# Side-chain swaps in a minibinder against an HTH arsR-type domain-containing protein

The target is an HTH arsR-type domain-containing protein from Pseudomonadota.

Target sequence: MNDDTLNPDAGGSAQRVFNALSSLHRRKILAYLSASSLTAGEIAERFNMSKPSVSQHLTVLENAGLIAKEKRGQFVHYTIVTNNLINTLNGFAQEVCPVSRPLKRESEAKAKSK

Starting minibinder sequence: GIAEAERKIRATRRFITALGRFIDFLDGMGADVRALRRILARLQRILAENEVTLRELREEAREAAGNN

The two are predicted to dock like this:
């Protein structure tokens, strides 16, 4: 029960991406940002959401590394960070790849030891 | 072992579901989704490999129990 869960909290950029993508609103925000960068006000208008609610979603997306702030003149625009998403997903694939040493070999070793 | 393969399978399935939904939204907006679809396909292959591994591990455990 202790720390045998070794895991999601300890370095989980993939877990943060998964959590970010679990919300319909955040998926829609990301899809709009894939087409153009937007300010928080523009996002709030398109989703008919309060500014605090938009800010909470943007914070989750930013903490997952999926968007970045970009100052353009006097305004802050948000943009999707596609290369970070790709890199995080490739890292996750590596983590879950069956680097399968092994139980087959261990089974054979036990049979031999008799 | 078995528990590790089970955890990998659960994590991979959850990710495939979330990623697939995101890809669908991006594709509907006209974005280029080819890189993400390749990663999705890789995860689907990894899931299938882990499922085969889990089945083999369970069969070996049954045979080791000597119930035949």
């Amino acid at each position: 029960m202790n720390d045998d869960t070794l895991n999601p909290d300890a370095g989980g950029s993939a877990q943060r991406v998964f959590n970010a993508l679990s919300s319909l609103h955040r998926r829609k925000i990301l899809a709009y940002l894939s087409a153009s960068s937007l300010t928080a006000g523009e996002i709030a208008e398109r989703f008919n959401m309060s500014k605090p609610s938009v800010s909470q979603h943007l914070t989750v997306l930013e903490n997952a590394g999926l968007i970045a702030k970009e100052k353009r003149g006097q305004f802050v625009h948000y943009t999707i960070v596609t290369n970070n998403l790709i890199n995080t997903l490739n890292g996750f694939a590596q983590e879950v790849c069956p680097v399968s040493r092994p139980l087959k070999r261990e089974s054979e070793a036990k049979a031999k030891s008799k | 072992g078995i528990a590790e393969a089970e955890r990998k399978i659960r994590a991979t399935r959850r990710f495939i579901t979330a990623l697939g939904r995101f890809i669908d939204f991006l594709d509907g907006m006209g974005a280029d989704v080819r890189a993400l679809r390749r990663i999705l396909a890789r995860l689907q292959r990894i899931l299938a490999e882990n499922e085969v591994t889990l089945r083999e591990l369970r069969e070996e455990a049954r045979e080791a129990a000597g119930n035949n």

None of these binders was made or assayed; all structures and outcomes are computed predictions.

## 1. F25L

The first swap, F25L, replaces a phenylalanine in the binder's first helix that lies against the target's L24, R27 and K28. The variant is a far better predicted binder and becomes the working design. Leucine stays with R27 and K28 but trades L24 for the target's A31. It may settle more comfortably along the nonpolar stems of the basic side chains, although this modest rearrangement does not fully explain so large a gain.

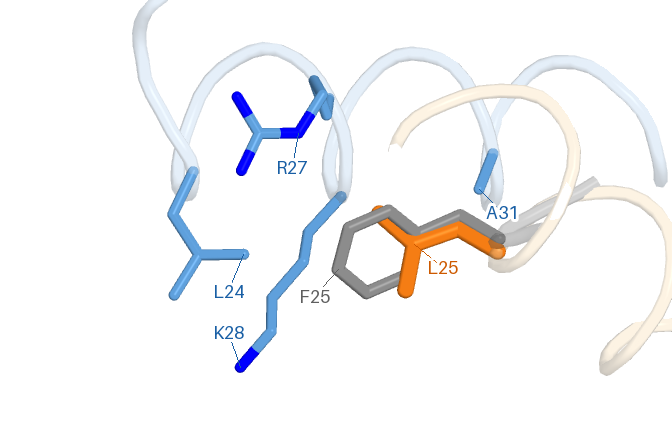
The F25L swap, with the old side chain in gray, the new one in orange, and target residues L24, R27, K28 and A31 in blue. Only one of the repeated predictions is pictured each time, with dashes for its possible hydrogen bonds; the text goes by what most predictions agree on, which may be fewer bonds.

## 2. A18F

Binder A18, in the first helix, touches the target's F18 and L21, and A18F gives it an aromatic ring. Computed binding is essentially unchanged, so alanine stays. The ring keeps both neighbors and also reaches the target's S22. There is apparently room here, but little reward for filling it.

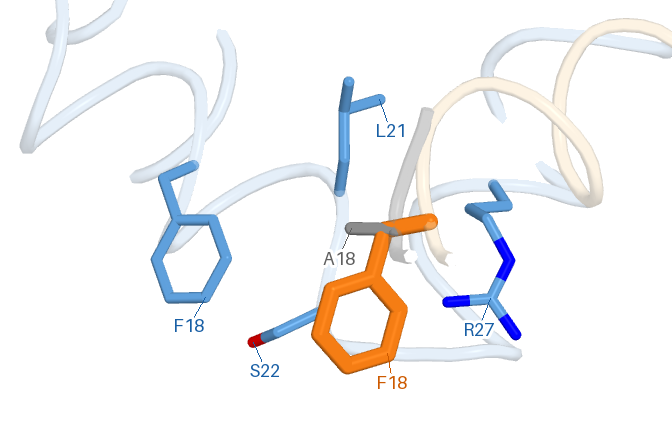
A18F beside target residues F18, L21, S22 and R27.

## 3. A31P

At the start of the binder's second helix, A31P replaces an alanine that only grazes the target's S34. The swap is predicted to boost binding and is carried forward. Proline rests more fully against S34. Its ring also restricts the backbone in a way that often suits the beginning of a helix, so the benefit could come from local shape as well as contact.

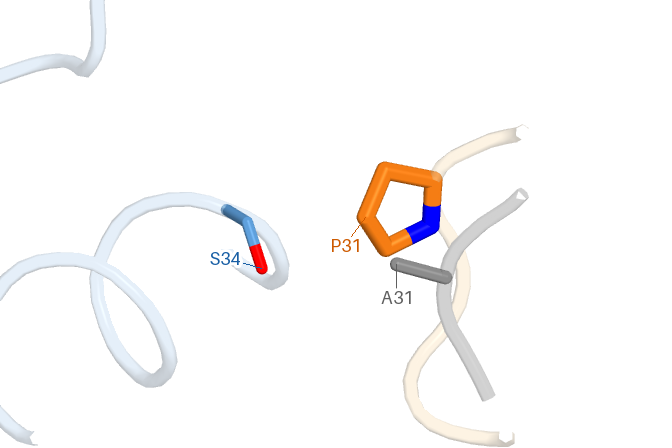
A31P next to the target's S34.

## 4. K8I and R14M

This variant removes two positive charges from the first helix: K8I changes a lysine lying against the target's V96, and R14M an arginine lying against its F18. It scores level with the working design, and neither swap is kept. Both contacts survive, isoleucine adds the target's R101, and binder E4 forms a salt bridge with that arginine. Unless the swaps offset each other, these positions may contribute mainly through their nonpolar atoms.

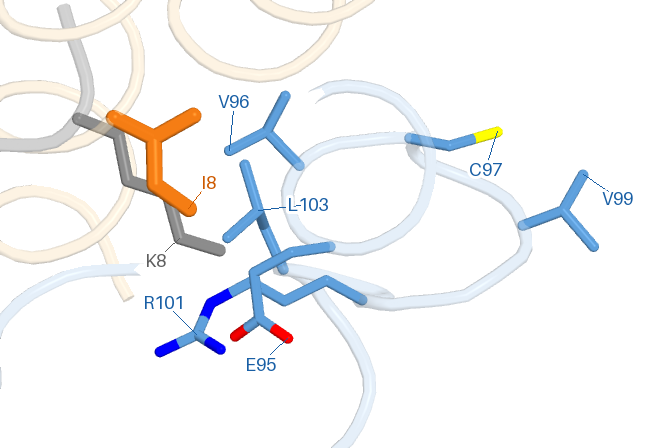
K8I among target residues including V96, C97, R101 and L103.

## 5. P31Y

P31Y puts tyrosine in place of the binder proline that meets the target's S34. Computed binding goes down sharply, and proline is retained. Tyrosine touches both S34 and the target's A35, yet the wider contact brings no advantage. A plausible reading is that a bulky ring is hard to accommodate where the binder's loop enters the second helix.

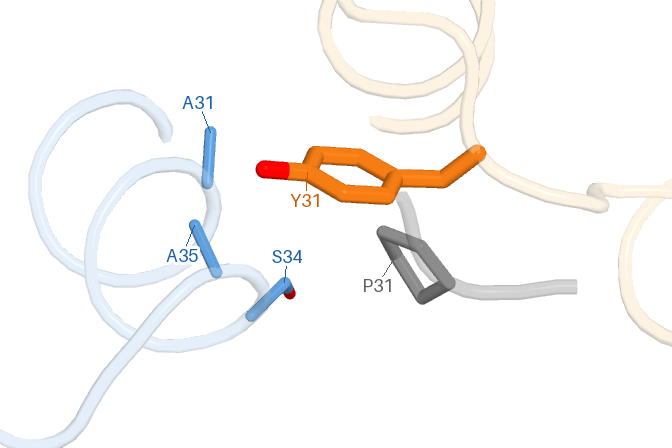
P31Y with the target's A31, S34 and A35.

## 6. I46S

In the second helix, binder I46 nestles against the target's A93, V96 and C97. I46S makes it small and polar. The result is a poorer predicted binder and is set aside. Of those partners, serine keeps only V96, and farther away binder F22 loses the target's L85. A hydroxyl group is probably a poor match for this hydrophobic patch.

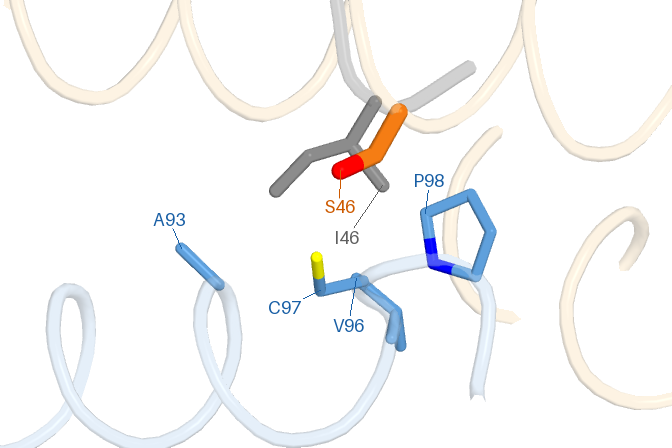
I46S facing target residues A93, V96, C97 and P98.

## 7. A18D

A18D introduces a negative charge where binder alanine meets the target's F18 and L21. This variant scores below the working design and is dropped. Aspartate keeps L21 and forms a salt bridge with the target's R27, but both it and binder R14 lose touch with the target's F18. The ion pair probably fails to repay the cost of stripping water from a carboxylate in nonpolar surroundings.

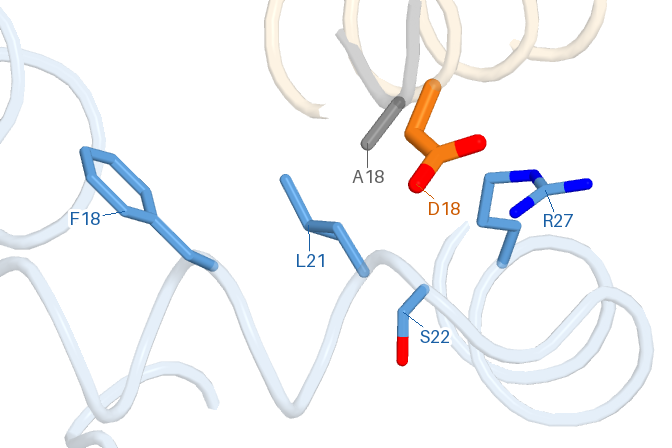
A18D near the target's F18, L21, S22 and R27.

## 8. E49D

E49D shortens a second-helix glutamate that leans on P98, in a loop of the target. Computed binding holds steady, and glutamate remains. Aspartate still reaches P98, which suggests that the extra length is unnecessary. A salt bridge also appears between binder E56 and the target's R101, without evident benefit.

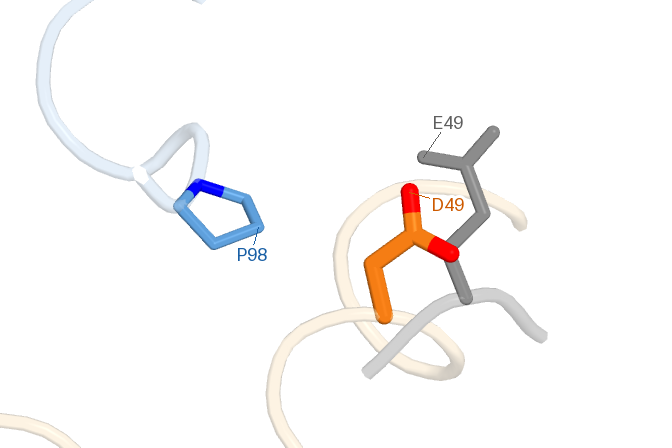
E49D alongside the target's P98.

## 9. E56D

Farther along the same helix, E56D shortens a glutamate that just brushes the target's R101. The variant is neither a better nor a poorer predicted binder and is not adopted. Aspartate makes no lasting contact with the target, so the original interaction was probably worth little.

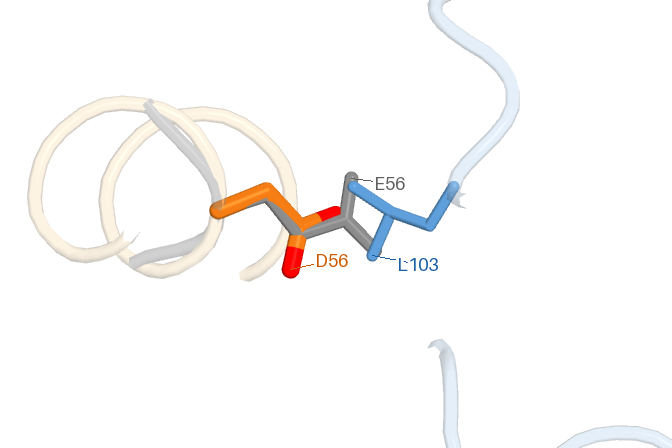
E56D and the target's L103, with the old binder superimposed on the new pose.

## 10. T12V

Binder T12, in the first helix, makes only light contact with the target's F92 and V96. T12V exchanges its hydroxyl for a methyl group. The swap is predicted to diminish binding greatly, so threonine stays. Valine still skims F92, but the whole binder shifts: its K8, A11 and F15 lose the target's V96, F92 and A14, respectively, while new contacts form elsewhere. Threonine may help set the binding geometry, though its own faint contacts do not show how.

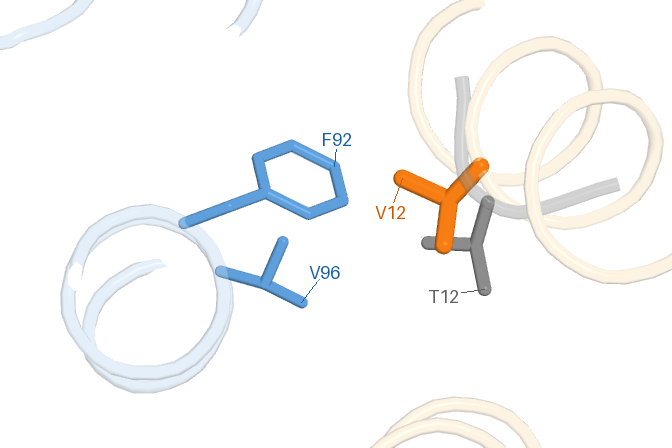
T12V with target residues F92 and V96.

## 11. F15M and G30T

F15M replaces a first-helix phenylalanine seated among the target's A14, F18, L89 and F92, while G30T changes a loop glycine with no persistent target contact. Computed binding goes up, and both swaps enter the working design. Methionine keeps the same partners, and threonine remains clear of the target. Elsewhere, binder K8 gains a hydrogen bond to the backbone of the target's C97 and binder D32 meets its T82, while binder P31 leaves its S34. Flexible methionine may fit the hydrophobic site better, or threonine may reshape the loop; their contributions cannot be separated.

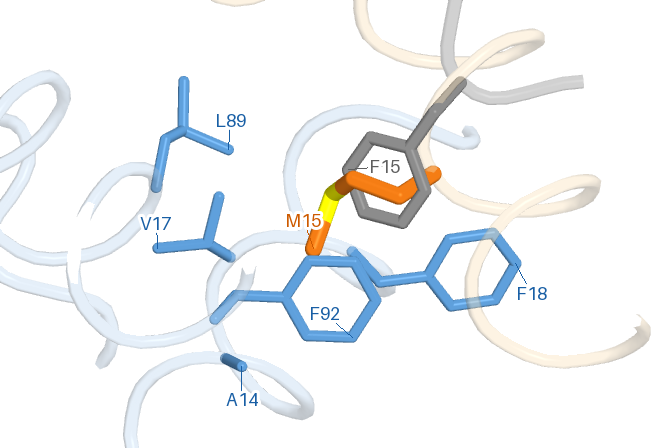
F15M amid the target's A14, V17, F18, L89 and F92.

## 12. E60F

Late in the second helix, E60F replaces a glutamate at the fringe of the target's L103. The variant scores about the same as the working design and is not kept. Phenylalanine finds no stable partner on the target, probably because the position is too peripheral for added hydrophobic surface to be buried.

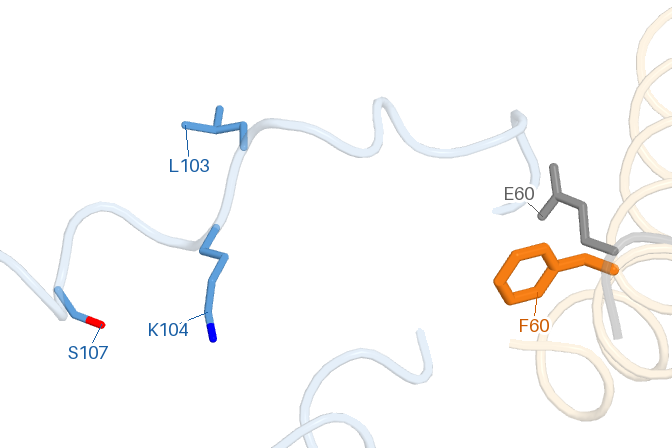
E60F and target residues L103, K104 and S107.

## 13. I46V

I46V trims a carbon from the binder isoleucine that contacts the target's A93, V96 and C97. Computed binding hardly moves, and isoleucine is retained. Valine keeps only V96, just as serine did. Since the same loss of contacts accompanies different outcomes, hydrophobic character seems more important here than reaching the whole patch.

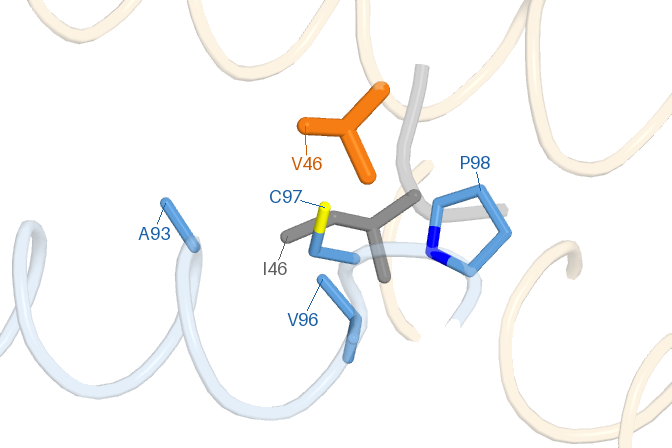
I46V opposite the target's A93, V96, C97 and P98.

## 14. L25Y and E59W

L25Y places an aromatic ring where binder leucine lies along the target's R27 and K28, and E59W changes a second-helix residue that does not engage the target. The pair yields an equally good predicted binder and is not carried forward. Tyrosine adds the target's L24, restoring the contacts of the original phenylalanine, while tryptophan stays unengaged. Leucine's earlier advantage therefore need not mean that rings are excluded. The contacts do not explain why tyrosine fares differently, and an effect of E59W remains possible.

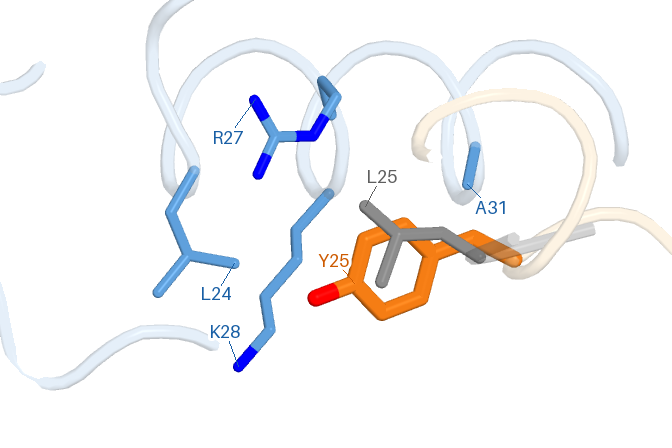
L25Y beside target residues L24, R27, K28 and A31.

## 15. A18V

A18V adds a branched side chain at the binder position facing the target's F18 and L21. The swap is predicted to leave binding much as it is, and alanine again stays. Valine holds both contacts, and the first helix picks up others near the target's N terminus, including a salt bridge from binder R7 to target D9. With alanine, valine and phenylalanine all tolerated, this site appears to care more about nonpolar character than size.

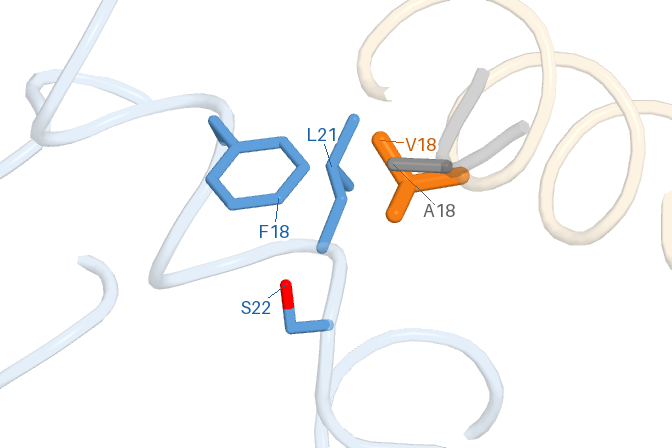
A18V with the target's F18, L21 and S22.

## 16. F22L and P31A

F22L shrinks a first-helix residue lodged among the target's L21, R27, L30 and L85. P31A removes the binder proline, which by now has no firm target contact. Together they score on a par with the working design, which is left unchanged. Leucine loses L85 but keeps the rest, alanine lightly touches the target's S34, and binder M29 gains its A31 and Y32. Leucine may be an adequate filler and proline may matter less beside the altered loop, but neither swap is examined alone in this background.

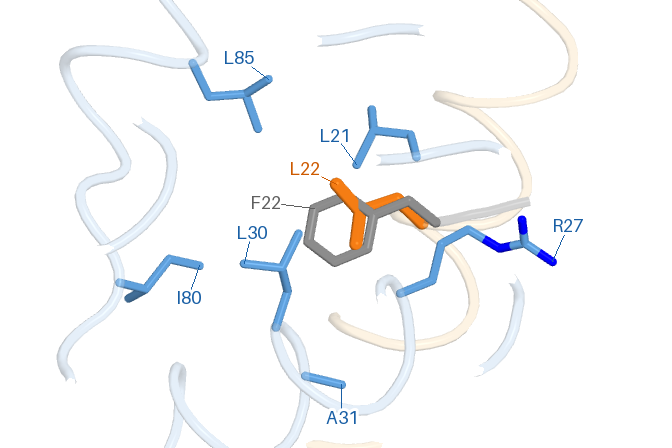
F22L among target residues including L21, R27, L30 and L85.

## 17. D32H and R42E

Both swaps lie in the second helix. D32H replaces an aspartate touching the target's T82, and R42E reverses the charge of an arginine that hydrogen-bonds to its N90 and rests on its A93. Computed binding shows no clear change, and neither is adopted. Histidine keeps T82 and adds the target's I86, whereas glutamate disengages. Either the arginine's contacts are dispensable or histidine compensates for their loss.

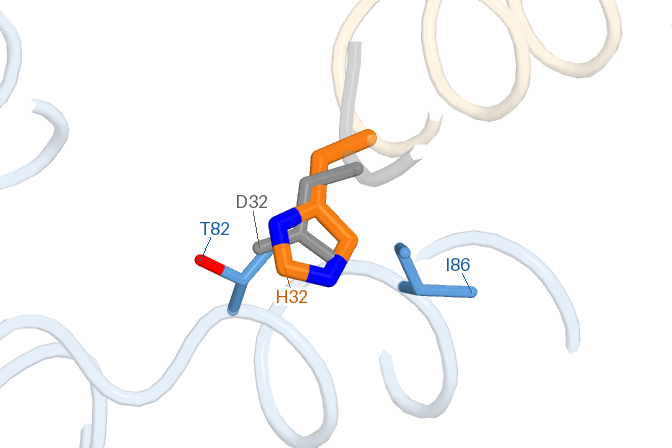
D32H next to the target's T82 and I86.

## 18. F22W

F22W enlarges the binder ring that sits among the target's L21, R27, L30 and L85. The variant is a far poorer predicted binder, so phenylalanine remains. Tryptophan retains these neighbors and extends to the target's I80, while binder I39 loses its contact with target N90. Given that leucine was tolerated alongside P31A, the likeliest explanation is a pocket too confined to hold the larger indole comfortably.

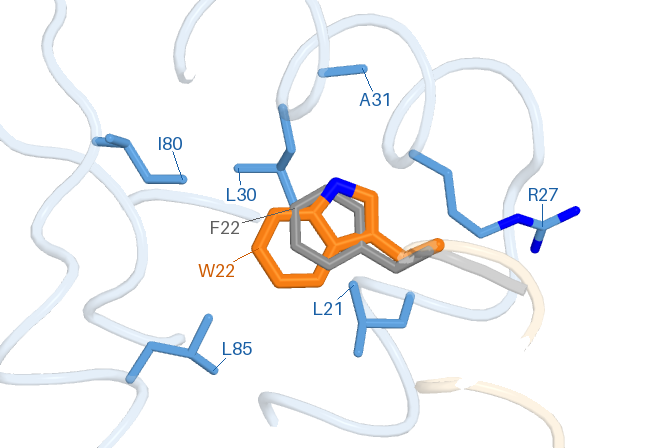
F22W surrounded by the target's L21, R27, L30, A31, I80 and L85.

## 19. E49L and L57D

In the second helix, E49L removes the charge beside the target's P98, and L57D adds one where leucine grazes its R101. The variant scores roughly even with the working design and is not retained. Binder L49 maintains the P98 contact, and D57 forms no lasting interaction with the target. Glutamate, aspartate and leucine all reach P98, suggesting that this contact is undemanding.

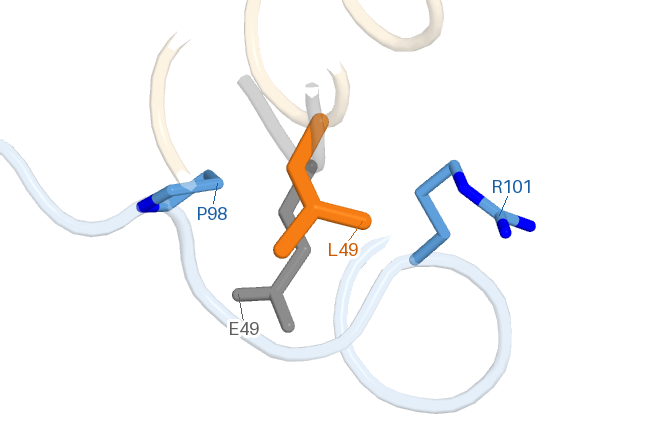
E49L with target residues P98 and R101.

## The final design and what the target favors

The best design overall is variant 11, which carries F15M, F25L, G30T and A31P. It is a far better predicted binder than the start, and its interface is modelled with confidence.

Final sequence: GIAEAERKIRATRRMITALGRFIDLLDGMTPDVRALRRILARLQRILAENEVTLRELREEAREAAGNN

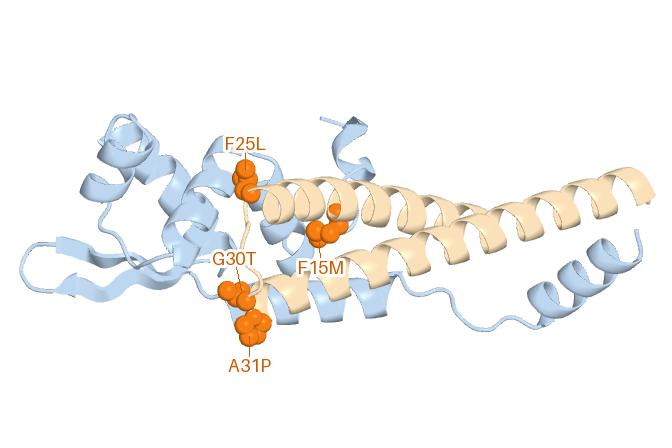
The final complex, with the target in pale blue, the binder in pale orange, and side chains that differ from the start as orange spheres.

The predictions favor a mostly hydrophobic face spread over both binder helices. In the first, M15 sits among the target's A14, F18, L89 and F92, F22 among its L21, R27, L30 and L85, and L25 along its R27 and K28. In the second, binder L36, I39, L43 and I46 follow the target surface from L85 to C97. Binder K8 and N50 add hydrogen bonds to the target backbone at C97 and V96, respectively.

At individual binder positions, the favored choices are methionine at 15 together with threonine at 30, a hydrophobic residue no larger than phenylalanine at 22, and leucine over phenylalanine at 25. Position 18 accepts nonpolar residues of varied size, and 46 accepts isoleucine or valine. Proline is favored at 31, though its advantage may depend on context, and threonine is worth preserving at 12 despite its slight contact.

The predictions argue most strongly against tryptophan at 22, tyrosine at 31 and valine at 12, and also against aspartate at 18 and serine at 46. The swaps tried from position 49 onward make little difference. Across the series, computed binding appears to depend more on matching side-chain size and polarity to each site than on adding contacts or salt bridges.